# Reshaping a nanobody against UPF0102 protein DRP50_02885

The target was the bacterial UPF0102 protein DRP50_02885.

Target sequence: MERNTSSKGKKAEDIAVRYLKSKGYKILDRNYRRRFGEIDVIAVRKKILVFIEVKYRKDTKWGYPFEAVDSDKIRKMELTANAYISNHTLRVKGYRFDVISIIGDESITHMRDVYR

Starting nanobody, numbered sequentially rather than by an antibody scheme: QVQLQESGGGLVQAGGSLRLSCTTSGLNINNYIISWFRQAPGEEREFVGAIYLAFGITDYADSVKGRFTISRDNAKNTFYLQMNSLKTEDTAVYYCAARPLIRVRSYPFNRYWGQGTQVTVSS

Here is the predicted structure of the unmutated complex.
Amino acid sequence: MERNTSSKGKKAEDIAVRYLKSKGYKILDRNYRRRFGEIDVIAVRKKILVFIEVKYRKDTKWGYPFEAVDSDKIRKMELTANAYISNHTLRVKGYRFDVISIIGDESITHMRDVYR
Amino acid sequence: QVQLQESGGGLVQAGGSLRLSCTTSGLNINNYIISWFRQAPGEEREFVGAIYLAFGITDYADSVKGRFTISRDNAKNTFYLQMNSLKTEDTAVYYCAARPLIRVRSYPFNRYWGQGTQVTVSS
Repeated sequence: MERNTSSKGKKAEDIAVRYLKSKGYKILDRNYRRRFGEIDVIAVRKKILVFIEVKYRKDTKWGYPFEAVDSDKIRKMELTANAYISNHTLRVKGYRFDVISIIGDESITHMRDVYR
Repeated sequence: QVQLQESGGGLVQAGGSLRLSCTTSGLNINNYIISWFRQAPGEEREFVGAIYLAFGITDYADSVKGRFTISRDNAKNTFYLQMNSLKTEDTAVYYCAARPLIRVRSYPFNRYWGQGTQVTVSS
């Protein structure tokens, strides 16, 4: 039974959050939105603040979910991350941008420190 | 070396307006975010708004959106907080602050603060 896109995105995000918690991350926010962008998951571990994009693919037929991210999306993520930092007084040592790719409902790839 | 100086605070009646100034020195302004915070007695310092010069964008806390505007004097490295439709709950010490913009690459940074200016809104 096919689900709508928001249902599948919510399920993928839940999988990503459970994975992150199992790896010792504390989830600070989900679906943080400003008029200029959105970040799917914001988490912290070992005083590193991590901004996470969750990607979902049904299968690997068309390649792996990590694809080149255009410069406009990077710019929006940067601005939205800076807005989060501005709106919160956080005691952290650094910042990181990650991608979590979910294939089907069970295959998880956590790509750390992407978009360099 | 980096210096921030607020001015323009004072007493104003509810519904009134006030403009605060933040004069900056020692900054490569294009690499910094200039922001305003406020702190009421016994409360944590609260974000008010910011100007992201590299993006040409301003952003505001929900509590002040539509009433407060941040702008820049292009000639003088001076930033303004225009506060309109003031409410008694806007009473606080207002601070300007500067920090480097965070890029996708992680960097250590220092945040710089002014000394603050008092704004009191009477009913």

All structures and binding outcomes here were predicted by computation, and none was measured in an assay.

## CDR3 and CDR2 along the target helix

When Ile102Val and Arg105Gly were introduced into the nanobody's CDR3 in round 1, predicted binding improved greatly. This design became the parent, the best so far and the basis for further replacements. Val102 kept the contacts with target Ile85 and Tyr95 and the backbone hydrogen bond to target Asn82, while position 105 had no lasting contact before or after. Binder Tyr107 newly settled against target Arg96 and Phe97, suggesting a loop adjustment that could not be assigned to either replacement alone.

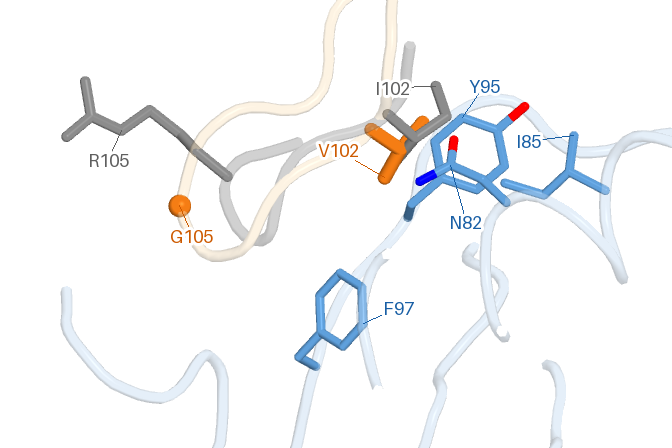
Ile102Val and Arg105Gly, with old side chains in gray, new ones in orange, and target Asn82, Ile85, Tyr95 and Phe97 in blue. Here and below, any dashes link polar atoms that lie close in one sampled model; the text goes by what most predictions agree on, which may be fewer bonds.

Following Phe55Lys in round 2, the target was predicted to be bound far less well than by the parent. The CDR2 ring had lain against target Arg75, Glu78 and Leu79 on a helix. Lysine retained only Arg75, bringing two positive charges together, and binder Tyr52 lost touch with target Leu79. Both repulsion and lost packing probably contributed.

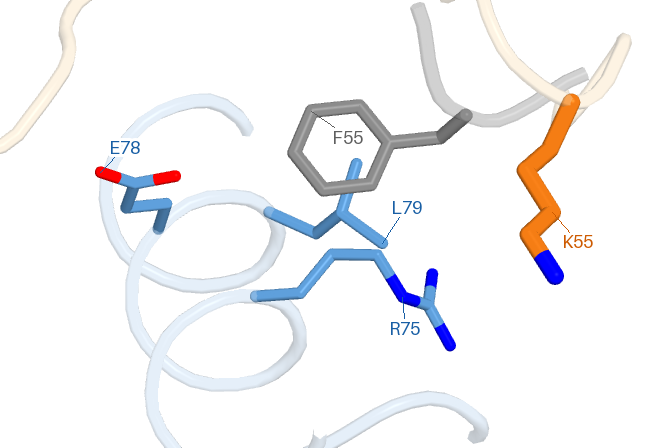
Phe55Lys with target Arg75, Glu78 and Leu79.

In round 3, the effect of Ile57Val on computed binding was favorable, and the replacement was carried forward. Both side chains made hydrophobic contact from CDR2 with target Phe36 and Leu79, so the contacts did not explain the smaller one's advantage.

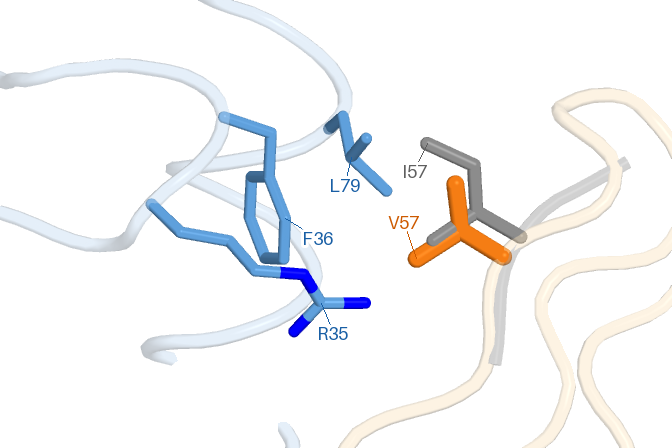
Ile57Val with target Arg35, Phe36 and Leu79.

## CDR3 and the target strand around Tyr95

When Val104Gly was introduced in round 4, predicted binding weakened sharply. Valine had nestled among target Ile74, Glu78, Phe97 and Tyr115, a largely hydrophobic patch. Glycine offered only a backbone hydrogen bond to target Tyr95, and binder Tyr107 lost its packing along that strand. In this parent, new backbone bonding apparently could not repay those losses.

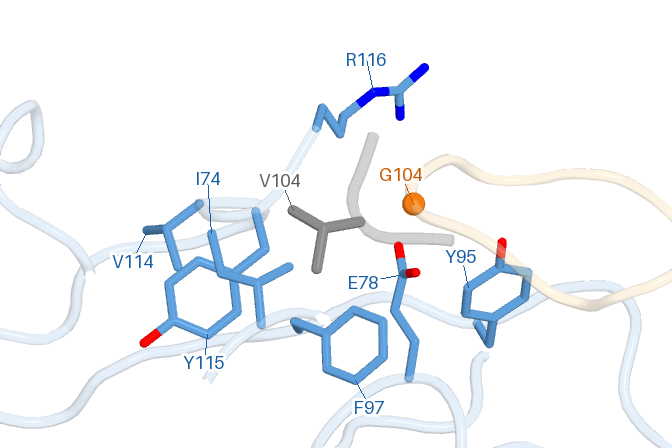
Val104Gly with target Ile74, Glu78, Tyr95, Phe97 and Tyr115.

Following Phe109Ile in round 5, the target was expected to be bound about as well as by the parent, which was retained. Isoleucine kept the ring's contacts with target Lys93 and Tyr95 but gave up Val92 and Gly94. Binder Val102 gained target Phe97, perhaps balancing the loss.

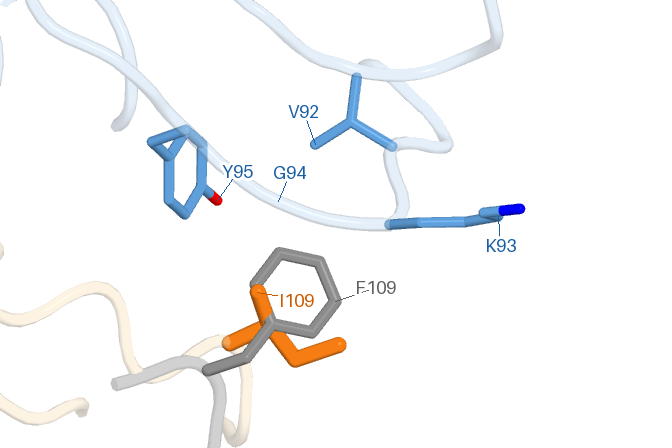
Phe109Ile with target Val92, Lys93, Gly94 and Tyr95.

In round 6, the joint effect of Val57Ile, Val102Ile and Phe109Leu on modelled binding was detrimental. Ile57 kept the same partners and Ile102 added target Phe97, but Leu109 no longer reached target Val92 or Gly94, and binder Val104 lost target Ile74. Undoing round 3 may have contributed, though no replacement was isolated.

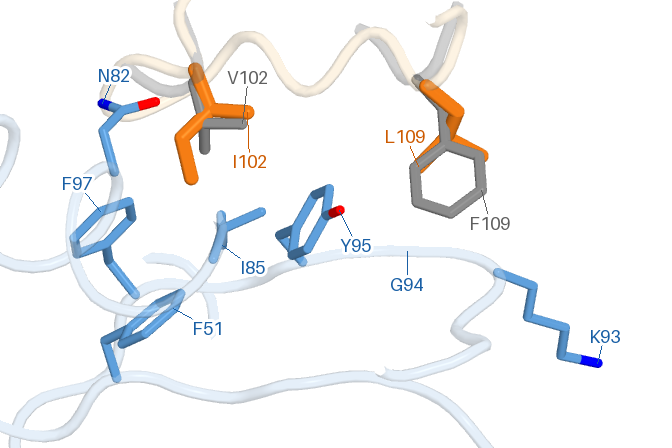
Val102Ile and Phe109Leu with target Asn82, Ile85, Lys93, Tyr95 and Phe97.

When Ala54Asp, Gly105Gln and Phe109Leu were introduced in round 7, predicted binding became much weaker. Asp54 in CDR2 formed a salt bridge with target Arg75, and Gln105 merely grazed target Tyr115 and Arg116. Leu109 held none of phenylalanine's contacts, while binder Tyr107 left target Arg96 and Phe97. The losses along the strand seemed to outweigh the new charge pair.

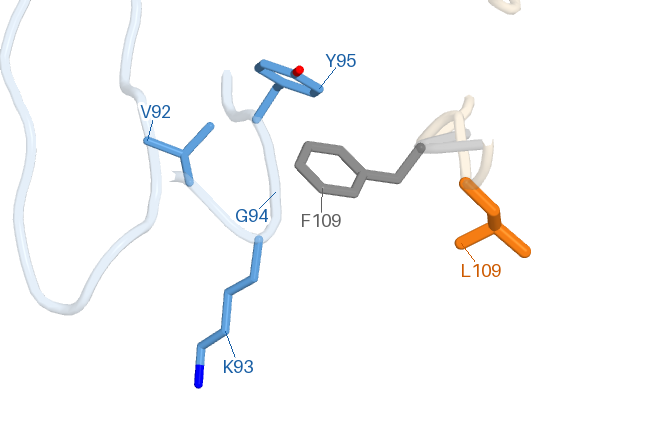
Phe109Leu with target Val92, Lys93, Gly94 and Tyr95.

Following Val104Leu and Tyr107Gly in round 8, computed binding was worse than the parent's. The longer Leu104 added target Met77 to valine's partners. Removing the tyrosine side chain cost its packing against target Tyr95, Arg96, Phe97 and Asp113, along with its hydrogen bond to Asp113. Instead, binder Gly107 and Gly105 bonded backbone to backbone with target Tyr95 and Phe97, respectively.

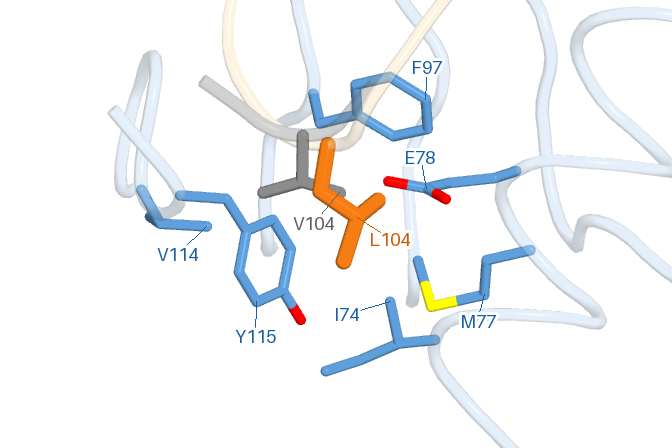
Val104Leu with target Ile74, Met77, Glu78, Phe97 and Tyr115.

In round 9, the predicted effect of Tyr107Gly alone was strongly detrimental. The same backbone bonds appeared, but in this setting they seemed a poor substitute for the ring's broad contact. The milder loss in round 8 suggested that Leu104 had partly compensated.

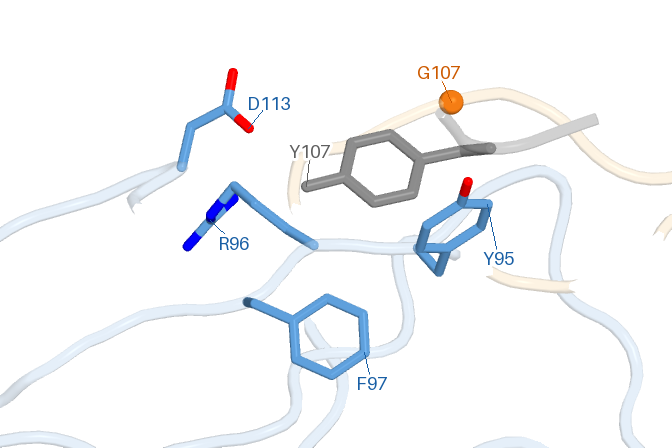
Tyr107Gly with target Tyr95, Arg96, Phe97 and Asp113.

When Ala54Ile and Val104Thr were introduced in round 10, modelled binding fell steeply. In the parent, the Ala54 backbone had bonded to target Arg75, and Val104 had occupied the patch around target Phe97. A threonine hydroxyl might suit that patch poorly, but the variant could not be placed reliably on the target, leaving the cause uncertain.

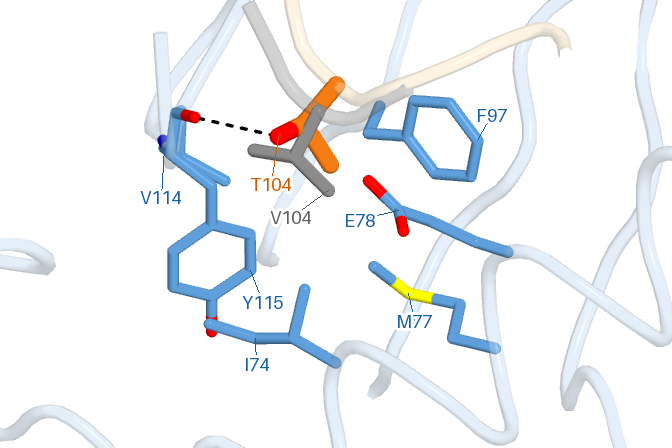
Val104Thr with target Ile74, Met77, Glu78, Phe97 and Tyr115.

Following Val104Gly, Tyr107Gly and Phe109Ile together in round 11, the target was predicted to be bound better than by the parent, and all three were kept. The Gly104 backbone held its hydrogen bond to target Glu78, while Gly107 paired with the backbone of target Tyr95. Ile109 bonded to the backbone of target Lys93 and reached target Leu49 and Ile85 as well as Val92, Gly94 and Tyr95.

Made singly in the same parent, each glycine replacement had been very costly and the isoleucine neutral. Removing both side chains may have let CDR3 lie closely along the strand and seat Ile109 more deeply. Single replacements were therefore a poor guide to the combination.

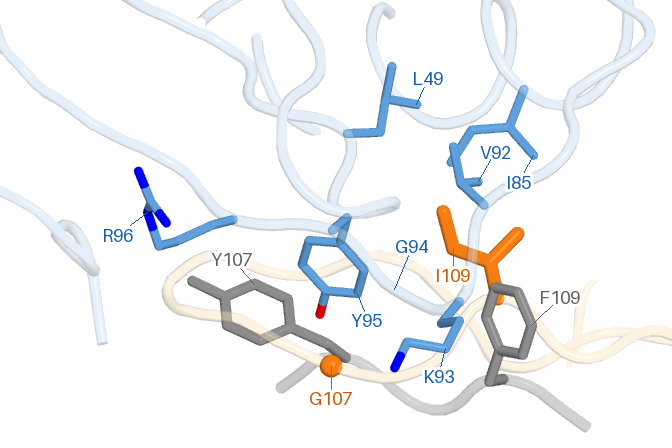
Phe109Ile and Tyr107Gly with target Leu49, Ile85, Val92, Lys93 and Tyr95.

## The surface around target Ile85

In round 12, the effect of Arg111Phe on predicted binding was favorable, and this design became the parent. The CDR3 arginine had donated a hydrogen bond to the backbone of target Ile85, whereas phenylalanine rested against that residue. Covering a hydrophobic surface was plausibly worth more than a polar bond for which water competes.

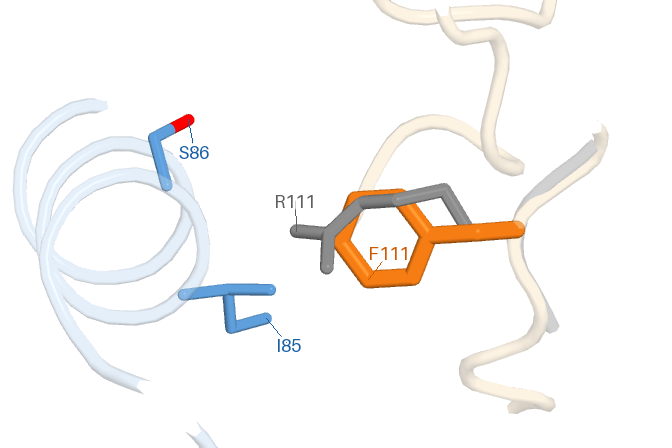
Arg111Phe with target Ile85 and Ser86.

When Ile109Tyr was introduced in round 13, computed binding weakened greatly. Tyrosine kept the backbone bond to target Lys93 and gained packing against it and target Leu90, but lost target Leu49 and Tyr95. The larger, hydroxyl-bearing ring probably fitted poorly where isoleucine had sat.

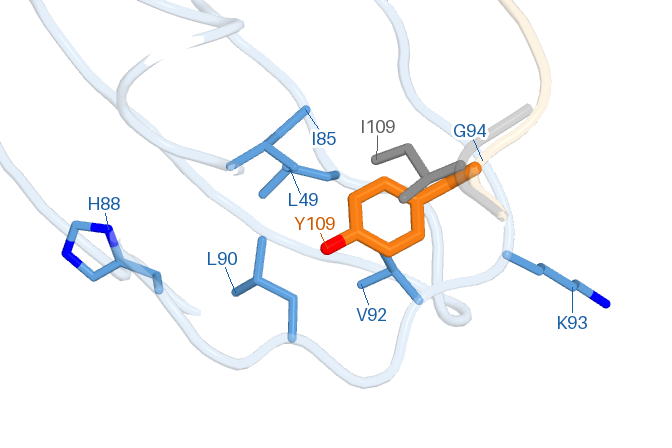
Ile109Tyr with target Leu49, Ile85, Leu90, Val92 and Lys93.

## Contacts around target Leu79 and Asn82

Following Phe55Met in round 14, the target was expected to be bound less well than by the parent. Methionine still touched target Leu79 and made a backbone hydrogen bond to target Arg75, but the packing against Arg75 and Glu78 disappeared. A flexible chain seemed to cover this helix face less effectively than a flat ring.

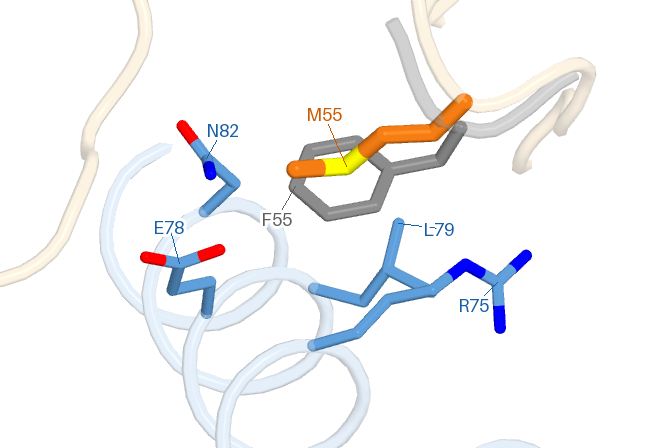
Phe55Met with target Arg75, Glu78, Leu79 and Asn82.

In round 15, the combined effect of Tyr52Phe, Val102Ile and Gly104Val on predicted binding was severely detrimental. Lacking a hydroxyl, Phe52 in CDR2 lost the hydrogen bond to target Ser86, although it gained target Ala83. Ile102 added target Ala81 and Val104 regained its old patch, while binder Ile109 lost target Val92. The missing bond or crowding within CDR3 could have been responsible, but this round did not separate them.

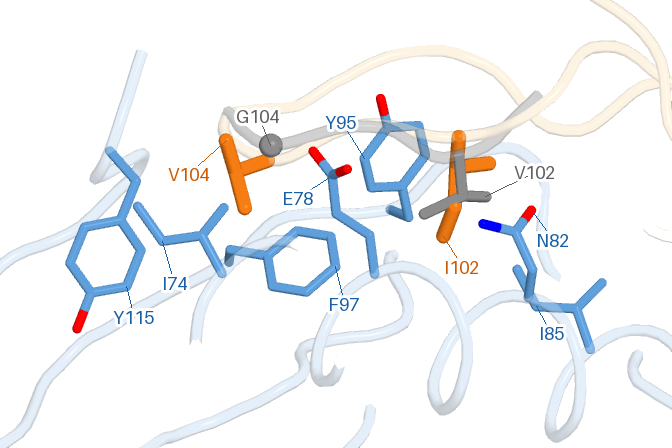
Val102Ile and Gly104Val with target Ile74, Glu78, Asn82, Ile85 and Phe97.

When Val57Met was introduced in round 16, modelled binding was essentially unchanged, and valine stayed. Methionine met the same target residues, Phe36 and Leu79, so the site appeared to tolerate a longer hydrophobic chain without rewarding it.

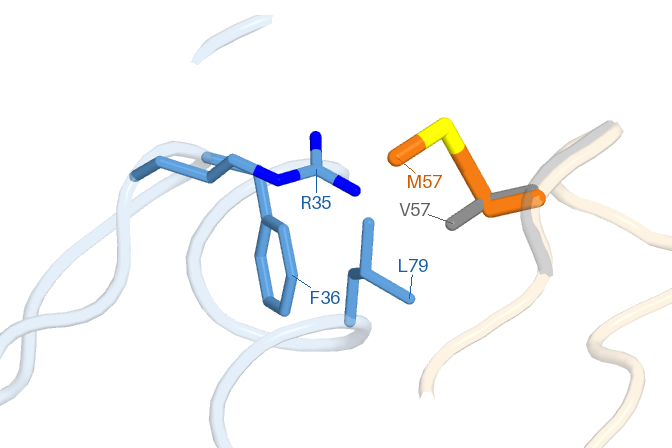
Val57Met with target Arg35, Phe36 and Leu79.

Following Phe55Glu and Val102Ile in round 17, predicted binding was far worse than the parent's. Glu55 touched target Arg75 and Leu79 but formed no salt bridge, and it lost target Glu78, whose like charge may have repelled it. Ile102 kept valine's partners, while binder Val57 lost target Leu79 and binder Arg103 lost its backbone bond to target Tyr95. Earlier rounds pointed toward the missing ring, though Ile102 could have shared the blame.

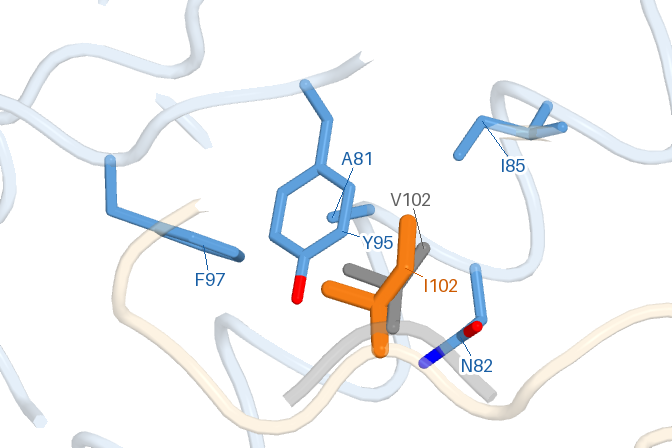
Val102Ile with target Ala81, Asn82, Ile85, Tyr95 and Phe97.

## The whole interface

The best design came from round 12 and was predicted to bind far better than the starting nanobody. It carried Ile57Val, Ile102Val, Val104Gly, Arg105Gly, Tyr107Gly, Phe109Ile and Arg111Phe.

Final sequence: QVQLQESGGGLVQAGGSLRLSCTTSGLNINNYIISWFRQAPGEEREFVGAIYLAFGVTDYADSVKGRFTISRDNAKNTFYLQMNSLKTEDTAVYYCAARPLVRGGSGPINFYWGQGTQVTVSS

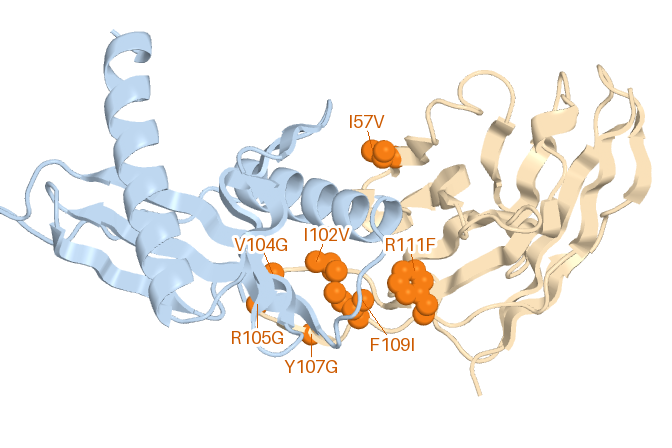
The final complex, with the target in pale blue, the binder in pale orange and side chains that differ from the start as orange spheres.

Along the target helix, the predictions favored an aromatic ring at binder position 55 and a compact hydrophobic residue at 57. These were supported by hydrogen bonds from binder Tyr52 to target Ser86 and from binder Arg99 to target Asn82 and Ser86, and by salt bridges from binder Asp59 to target Arg34 and Arg35. None of these polar contacts was tested in isolation.

In CDR3, the predictions favored glycines at 104, 105 and 107, whose backbones bonded to target Glu78, Phe97 and Tyr95, together with hydrophobic Val102, Ile109 and Phe111 gathered around target Ile85. They disfavored charged or flexible side chains at binder position 55, tyrosine in place of Ile109, and glycine introduced singly at 104 or 107. Giving up those two side chains paid off only when both went together, with isoleucine at 109.